# Mutating an antibody Fv against an AsnC/Lrp ligand-binding domain

Target sequence: MHYELIAQCDPTERQHVIQEIEMSGGIIRDILEDQDKLLLFIEYNEYTQKKVHLLETLNNLVAQLGDAFTFPVPTA

Starting Fv: VH: EVQLVESGGALVQPGRSLRLSCAASGFTFSYMSMHWVRQAPGKGLEWVSGIKGSGGTTGYADSVKGRFTISRDNAKNSLYLQVNSLRAEDTALYYCVKEQRVVNLDFYEYGMFAYWGQGTLVTVSS VL: DIVMTQFPLSLPVTPGEPASISCRSSQSLLRNRRFNPLDWYLQKPGQSPQLLIYLVSNRASGVPDRFSGSGSGTDFTLKISRVEAEDVGVYYCMQSLSGYTFGQGTRLEIK

The two are predicted to dock like this:
């Protein structure tokens, strides 16, 4: 099972965010610059890493970084 | 140990102005969206205003647009609400609120009002 | 402009018995199949509000498992399986899909 995530990240937090995601088993497939933000394209394989572990990492990042690390919300 | 301490509430006459303050600690203030929520005596909760961590994006309830201004000083870890042209219906306990963000099982993020101060009372009476 | 309506407004309960509080939105909160930005807050007597449930059914940290939330779209329910004296207070639902709107509150009291 593969899941793909897109996150926005303040460039000043780039190293911290990438390091935490990769240590939790996420794979950074691409990074795009968009004005003052980075778009991170993250891939995750549920068979090699439990979803709950990745979610814990993402929740820690979101709680710590607030507006500096966000996910695009799909619009209807 | 998130702490939010409001101040600046007072008894004032209609038409007057006040500046409410909230001192924040225990988190990276400049990254966090902040809100003001008020509660009139014996009444329910009403969202008043919100501001993103950078201070560049603000929002207001229709009942206060044009009269209230939210701002923040990230160097001082402080949130402000300038309340102008006060009316009797603005009488309320004003809470400082910190937004907390989480990611759900479908990897969508969500903001919630996780931390509240004790409030500062504004009374508008003739 | 999303209006949140709570039922009942006053809820006297005998300790040890279940309680159920309803919240209805004037328009559907449901987005993307399962996303409903609906939270529950508890304000105990003399205290500031505290987050109880977020995203319909997720308990906030430290909230006992006797509290549960359910619902989708326009109709949401907070249940307390066995009411205790410490549960007294006013319960508010809040939507955050478009702006922020609280229900009027449900006052839970021990009778």
């Amino acid at each position: 099972m593969h899941y793909e995530l897109i996150a926005q990240c303040d460039p000043t937090e780039r190293q911290h965010v990438i390091q935490e995601i990769e240590m939790s088993g996420g794979i950074i497939r691409d990074i795009l610059e968009d004005q003052d933000k980075l778009l991170l394209f993250i891939e995750y394989n549920e068979y090699t890493q439990k979803k709950v572990h990745l979610l814990e990492t993402l929740n820690n990042l979101v709680a710590q970084l607030g507006d500096a690390f966000t996910f695009p919300v799909p619009t209807a | 140990e998130v702490q939010l301490v409001e101040s600046g509430g007072a008894l004032v006459q209609p038409g007057r102005s006040l500046r409410l303050s909230c001192a924040a600690s225990g988190f990276t203030f400049s990254y966090m969206s902040m809100h003001w929520v008020r509660q009139a005596p014996g009444k329910g909760l009403e969202w008043v205003s919100g501001i993103k961590g950078s201070g560049g994006t603000t929002g207001y309830a229709d009942s206060v647009k044009g009269r209230f201004t939210i701002s923040r000083d990230n160097a001082k870890n402080s949130l402000y609400l300038q309340v102008n042209s006060l009316r009797a219906e603005d009488t309320a306990l004003y809470y400082c609120v910190k937004e907390q963000r989480v990611v759900n099982l479908d990897f969508y993020e969500y903001g919630m009002f996780a931390y509240w101060g004790q409030g500062t009372l504004v009374t508008v009476s003739s | 402009d999303i209006v949140m309506t709570q039922f009942p407004l006053s809820l006297p309960v005998t300790p040890g018995e279940p309680a159920s509080i309803s919240c209805r939105s004037s328009q559907s909160l449901l987005r993307n199949r399962r996303f409903n930005p609906l939270d529950w807050y508890l304000q105990k007597p003399g205290q500031s509000p505290q987050l109880l449930i977020y995203l319909v059914s997720n308990r906030a940290s430290g909230v006992p498992d006797r509290f549960s939330g359910s619902g989708s779209g326009t109709d949401f329910t907070l249940k307390i399986s066995r009411v205790e004296a410490e549960d007294v207070g006013v319960y508010y639902c809040m939507q955050s899909l478009s702006g922020y709107t609280f229900g009027q509150g449900t006052r839970l009291e021990i009778k």

The target was an AsnC/Lrp ligand-binding domain-containing transcription regulator from unclassified Theionarchaea, possibly just one domain of it. The site comprised a helical stretch from Lys51 to Leu65, the following loop through Phe71, and neighbors such as Leu5 and Glu13. Heavy CDR-H3 lay along the helix, while CDR-H1 and CDR-H2 met target Asp67.

All structures and outcomes here were computed, and none was tested experimentally. Each mutant was made from, and compared with, the best design so far, called the incumbent. Numbering is sequential along each chain.

## 1. Light N32V

Light N32V was computed to be neutral and was not kept. In CDR-L1, Asn32 had only grazed target Pro74, and valine found no lasting contact, so little seemed at stake.

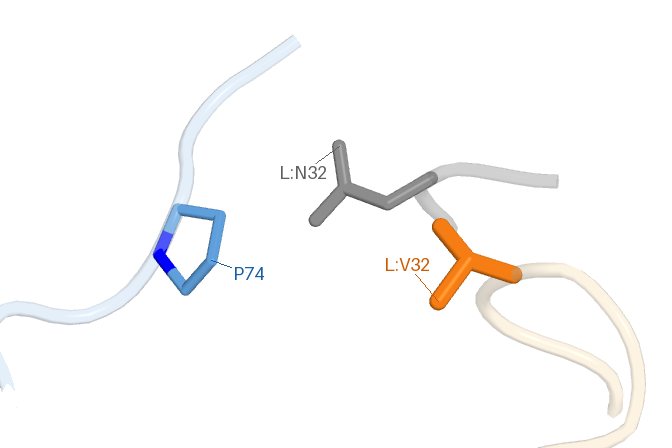
Light N32V near target Pro74, with the old side chain gray, the new one orange and target residues blue. In every panel, a dashed line is a polar contact in that particular model; the text counts only contacts that most of the models share.

## 2. Heavy Y31M

Heavy Y31M was predicted to destabilize the complex greatly. Tyr31 in CDR-H1 had hydrogen-bonded to target Glu13 and rested against Leu65 and Ala68. The mutant could not be placed reliably, perhaps because methionine lacks both the rigid ring and the hydroxyl.

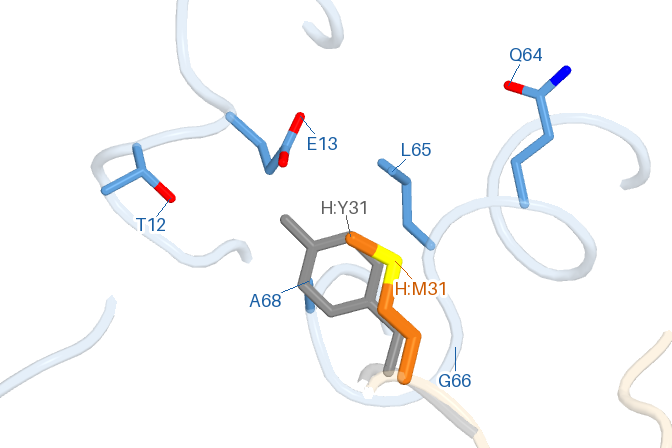
Heavy Y31M with target Glu13, Leu65 and Ala68.

## 3. Heavy R101Y

Heavy R101Y was computed to be favorable and became the incumbent. Like arginine, the CDR-H3 tyrosine lay against target Val62 and Gly66, but it added a hydrogen bond to Asp67. Heavy Val103 also settled against target Asn59. A ring tipped with a hydroxyl probably suited this nonpolar patch beside a carboxylate.

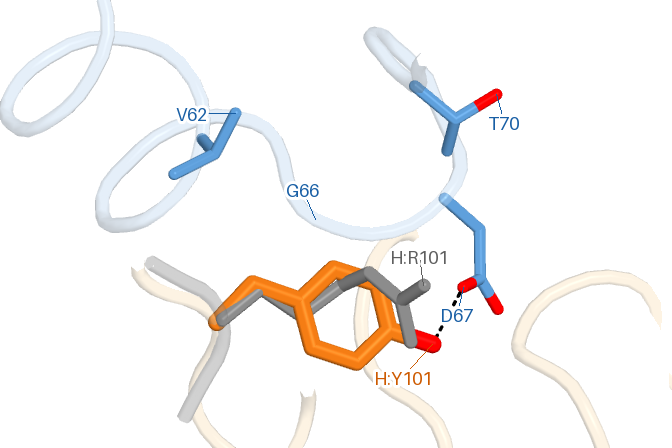
Heavy R101Y with target Val62, Gly66 and Asp67.

## 4. Heavy N104Q and D106G

With heavy N104Q and D106G, the Fv was much less likely to bind, by the model. Asn104 had merely brushed target Leu55, and Asp106 had no regular partner. The mutant's placement was uncertain, and the old contacts did not explain the loss; a change in CDR-H3 shape was one possibility.

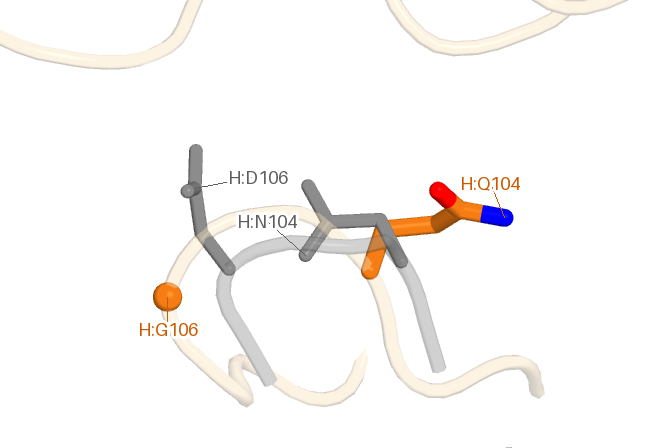
Heavy N104Q and D106G, with no target residue close enough to draw.

## 5. Heavy Y31G and L105R

Together, heavy Y31G and L105R were computed to be unfavorable. Gly31 kept the backbone hydrogen bond to target Asp67 but surrendered the tyrosine's side-chain contacts. Arg105 bonded to target Lys51 through the backbone, where leucine had made only glancing contact. The missing ring was a plausible cause, though the mutations were not separated.

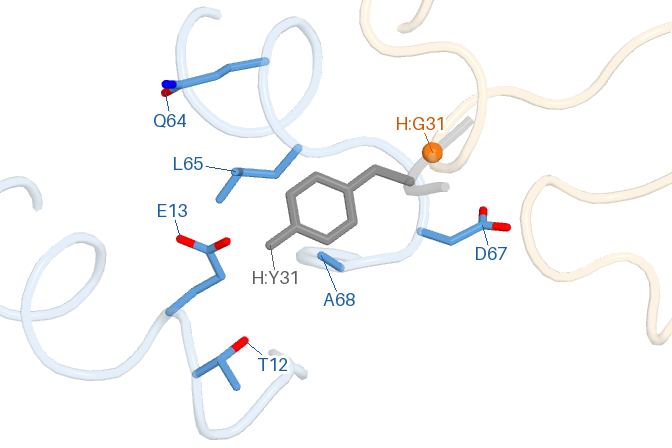
Heavy Y31G with target Glu13, Leu65, Asp67 and Ala68.

## 6. Heavy Y31K

Heavy Y31K was predicted to destabilize the complex. Lysine formed a salt bridge with target Glu13 and retained the contacts with Leu65, Asp67 and Ala68. Charge pairing apparently could not replace the tyrosine's broad, rigid surface.

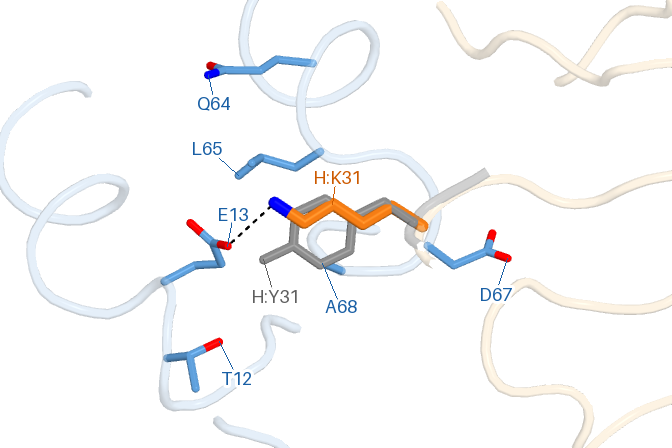
Heavy Y31K with target Glu13, Leu65, Asp67 and Ala68.

## 7. Heavy E109Q

Heavy E109Q was predicted to stabilize the complex and was carried forward. In CDR-H3, glutamine preserved the contact with target Thr70 and the hydrogen bond to the Phe71 backbone, although it lay less closely against Phe71. No new contact explained the gain; a neutral amide may have been easier to bury against this acidic target.

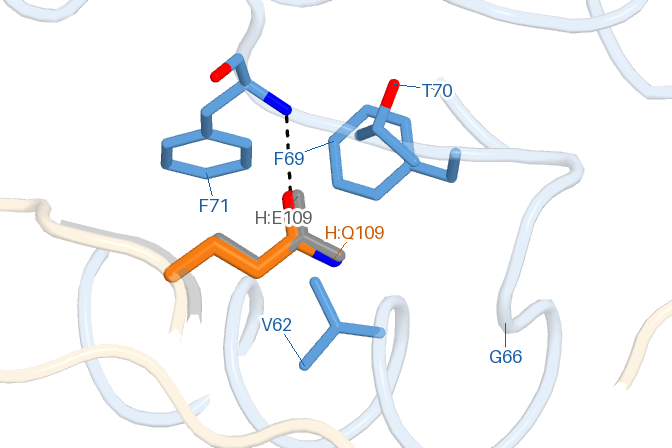
Heavy E109Q with target Val62, Thr70 and Phe71.

## 8. Heavy V103G

By the model, heavy V103G made binding far less likely. Val103 had nestled among target Leu55, Leu58, Asn59, Val62 and Phe71, with a backbone hydrogen bond to Asn59. The mutant had no dependable placement, probably because glycine emptied this hydrophobic hollow and loosened the loop.

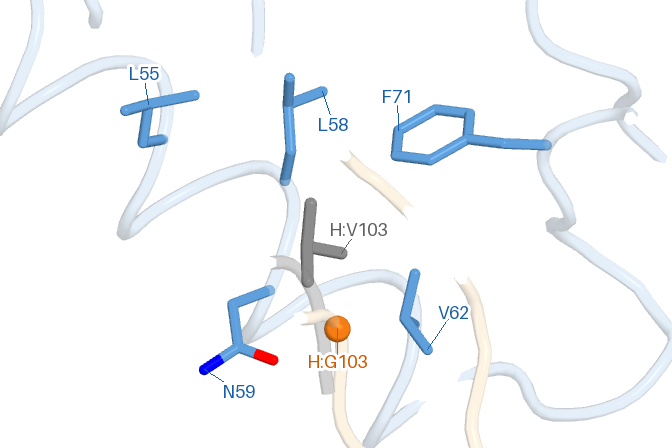
Heavy V103G with target Leu55, Leu58, Asn59, Val62 and Phe71.

## 9. Heavy V102H and F107L

Heavy V102H with F107L was computed to be strongly unfavorable. His102 gained a hydrogen bond to target Asn59, which valine had only skimmed. Phe107 had spanned target Leu5, Tyr44, Lys51, Leu54, Leu55 and Leu58, whereas leucine reached just Leu5 and Phe71. A backbone hydrogen bond between heavy Ser33 and target Asp67 also vanished. An underfilled pocket was the likelier cause, but neither mutation was tested alone.

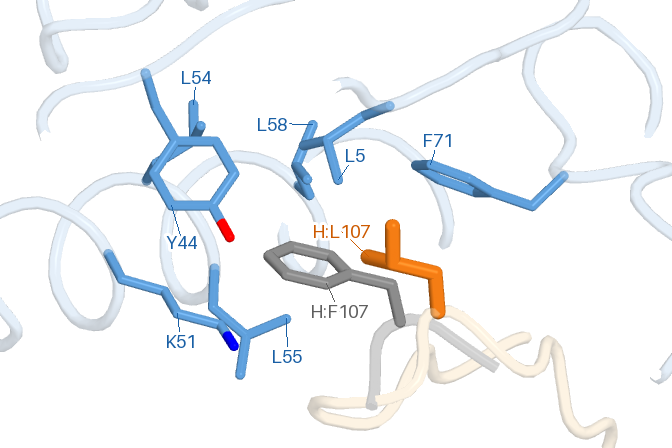
Heavy F107L with target Leu5, Tyr44, Leu54, Leu58 and Phe71.

## 10. Heavy M32T

Heavy M32T was predicted to destabilize the complex. Methionine had covered target Gly66, while threonine only brushed Asp67, and neighboring heavy Ser33 lost its backbone bond to Asp67. The short, branched side chain may have shifted CDR-H1.

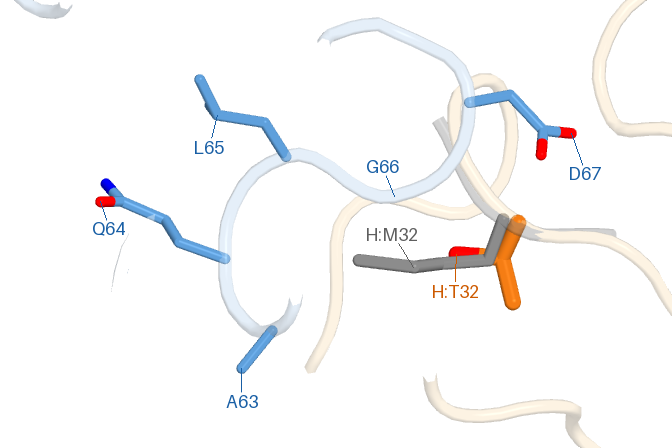
Heavy M32T with target Gly66 and Asp67.

## 11. Heavy L105N and F113L

Heavy L105N and F113L were jointly computed to be favorable, giving a new incumbent. Asn105 kept the backbone hydrogen bond to target Lys51 but gave up leucine's contact with Leu55. Neither residue at heavy 113 engaged the target consistently. The contacts did not account for the gain, and neither mutation could be credited alone.

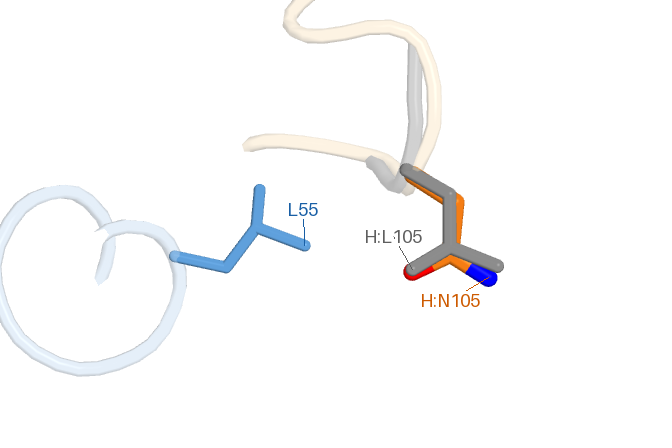
Heavy L105N beside target Leu55.

## 12. Heavy V103F and light S96G

Combining heavy V103F with light S96G made binding less likely, by the model. Phe103 reached target Leu55 but lost Val62. Heavy Tyr101 gained contact with target Asp67, yet heavy Asn105 lost its bond to Lys51 and heavy Phe107 left Leu54. Light position 96, in CDR-L3, had no persistent target contact before or after.

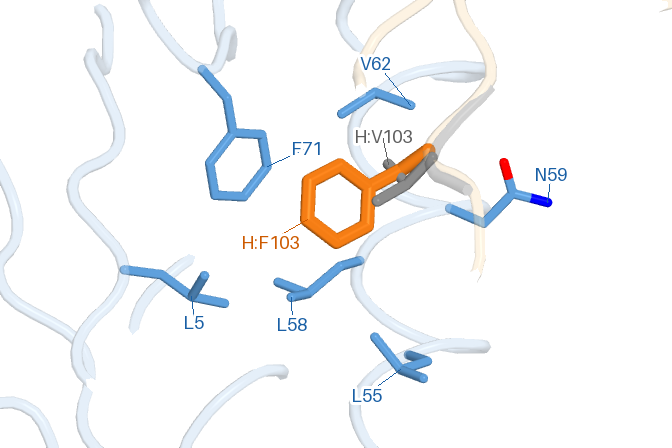
Heavy V103F with target Leu55, Leu58, Val62 and Phe71.

## 13. Heavy V103F

Alone, heavy V103F was also computed to be unfavorable. The ring kept valine's contacts and added target Leu55, while heavy Asn105 and Tyr108 picked up Leu55 and Leu5, respectively. However, heavy Gln100 lost target Ala63, Phe107 lost Leu5, and the bond to Lys51 again disappeared. The extra bulk seemed to displace the surrounding loop.

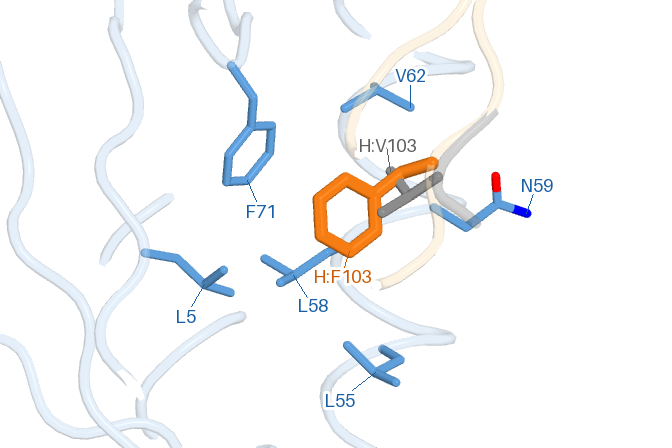
Heavy V103F with target Leu5, Leu55, Leu58 and Val62.

## 14. Heavy S33D

Heavy S33D was predicted to destabilize the complex severely. Serine had hydrogen-bonded to target Asp67, and aspartate put a negative charge beside it instead. Repulsion presumably outweighed a new salt bridge from heavy Lys52 to Asp67.

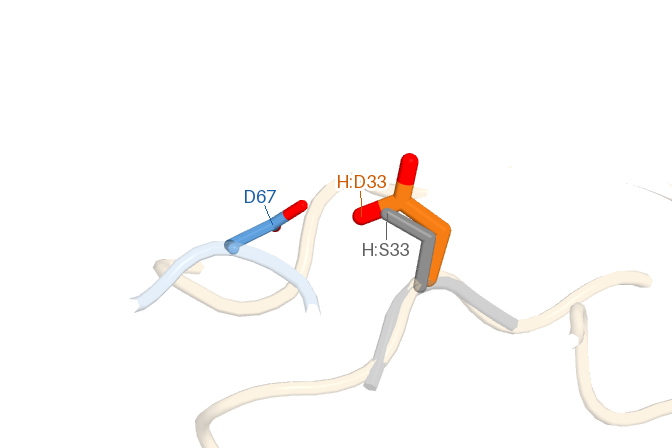
Heavy S33D beside target Asp67.

## 15. Heavy N105E

Heavy N105E left the predicted stability about unchanged and was not adopted. Glutamate lost the backbone bond to target Lys51 and only skimmed Lys51 and Leu55, without forming a salt bridge. That bond appeared dispensable.

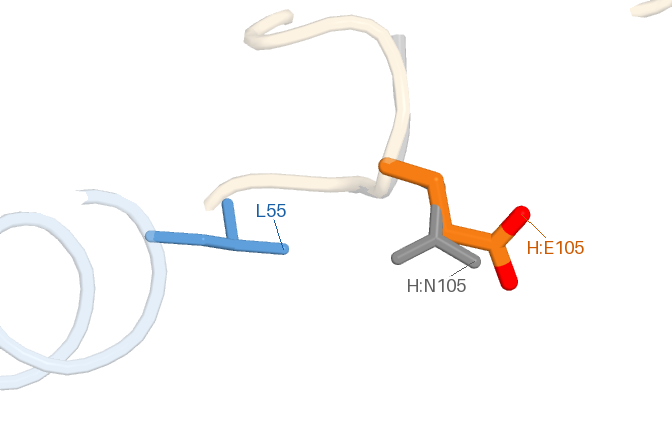
Heavy N105E beside target Leu55.

## 16. Heavy N105E and Y108G

Heavy N105E with Y108G was computed to be unfavorable. Glu105 behaved as before, Gly108 grazed target Phe71, and heavy Tyr101 gained contact with target Asp67. Since N105E alone was neutral, Y108G was implicated. Tyr108 had no lasting target contact in the incumbent, so it may have supported the loop's shape.

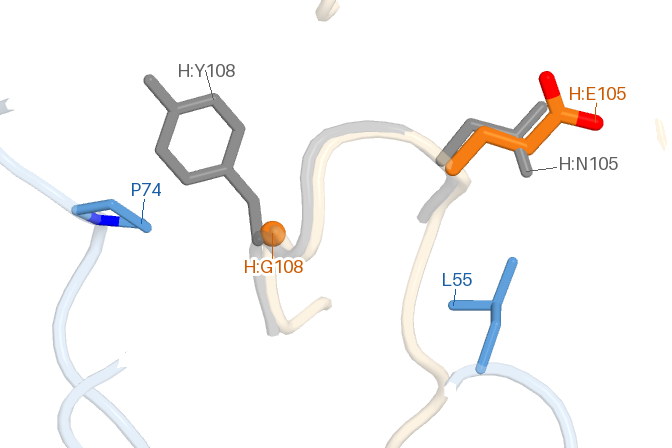
Heavy N105E and Y108G with target Leu55 and Pro74.

## 17. Heavy D106Y

With heavy D106Y, the Fv was about as likely to bind, by the model, and the incumbent stayed. Neither side chain engaged the target consistently, suggesting that this CDR-H3 position had room to spare.

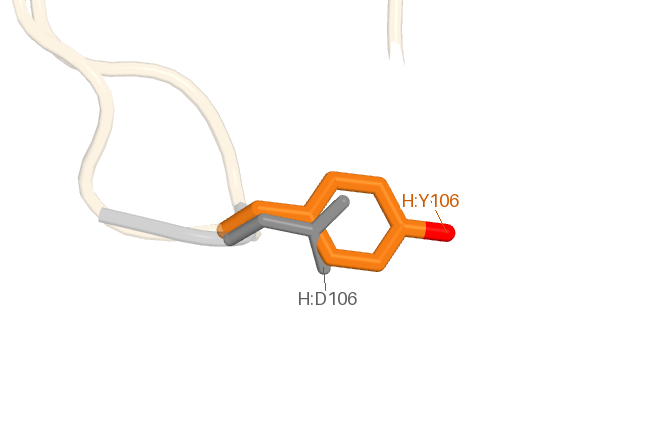
Heavy D106Y, with no target residue close enough to draw.

## 18. Heavy Y31G and F107I

Heavy Y31G plus F107I was predicted to destabilize the complex greatly. Gly31 again retained only the backbone bond to target Asp67. Ile107 touched target Tyr44, Lys51 and Pro74 but abandoned Leu5, Leu54, Leu55 and Leu58, while heavy Tyr108 met target Val73. Both aromatic losses may have contributed.

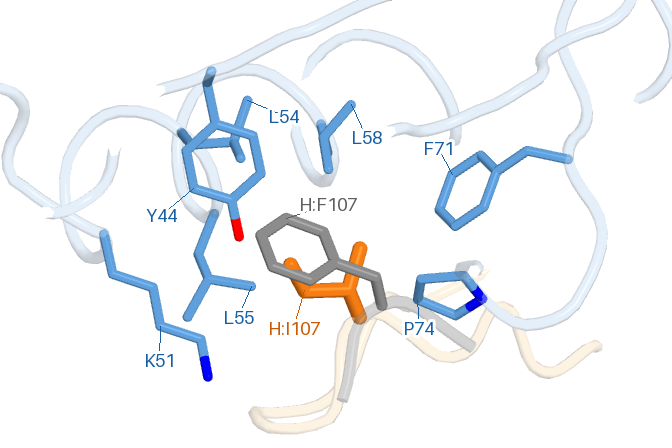
Heavy F107I with target Tyr44, Lys51, Leu54, Leu55, Leu58 and Pro74.

## The final design

The best design was mutant 11, carrying heavy R101Y, L105N, E109Q and F113L. By the model it was far more likely to bind than the starting Fv, although its interface was predicted with only moderate confidence.

Final Fv: VH: EVQLVESGGALVQPGRSLRLSCAASGFTFSYMSMHWVRQAPGKGLEWVSGIKGSGGTTGYADSVKGRFTISRDNAKNSLYLQVNSLRAEDTALYYCVKEQYVVNNDFYQYGMLAYWGQGTLVTVSS VL: DIVMTQFPLSLPVTPGEPASISCRSSQSLLRNRRFNPLDWYLQKPGQSPQLLIYLVSNRASGVPDRFSGSGSGTDFTLKISRVEAEDVGVYYCMQSLSGYTFGQGTRLEIK

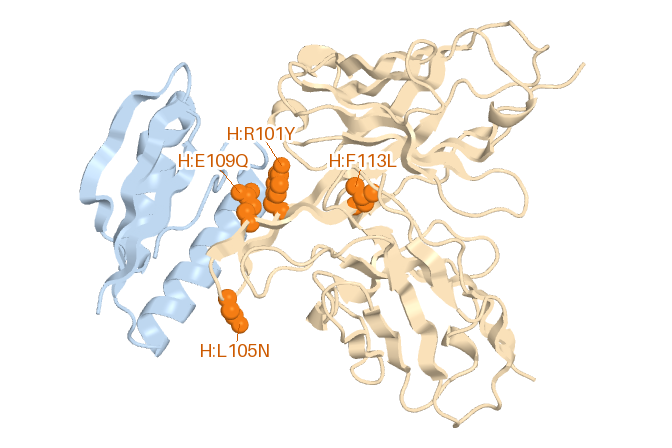
The final complex, with the target pale blue, the Fv pale orange and the mutated side chains as orange spheres.

## What the target wanted

Along the target's hydrophobic helix face, the predictions favored valine at heavy 103, between Leu58, Val62 and Phe71, over either glycine or phenylalanine. They also favored phenylalanine at heavy 107, against Leu5, Tyr44 and Leu54, although its smaller replacements were tried only alongside other mutations.

Around the target's Glu13 and Asp67, they favored neutral hydrogen-bonding side chains: tyrosine at heavy 31 and 101 and serine at 33. Methionine at heavy 32 covered target Gly66, and glutamine was preferred to glutamate at heavy 109, beside the target's Phe71 backbone. Heavy 105 and 106 and light 32 tolerated some change.

The predictions argued against a negative charge beside target Asp67, trading the heavy Tyr31 ring for a salt bridge, and introducing glycine into CDR-H3, even where the original side chain made little contact.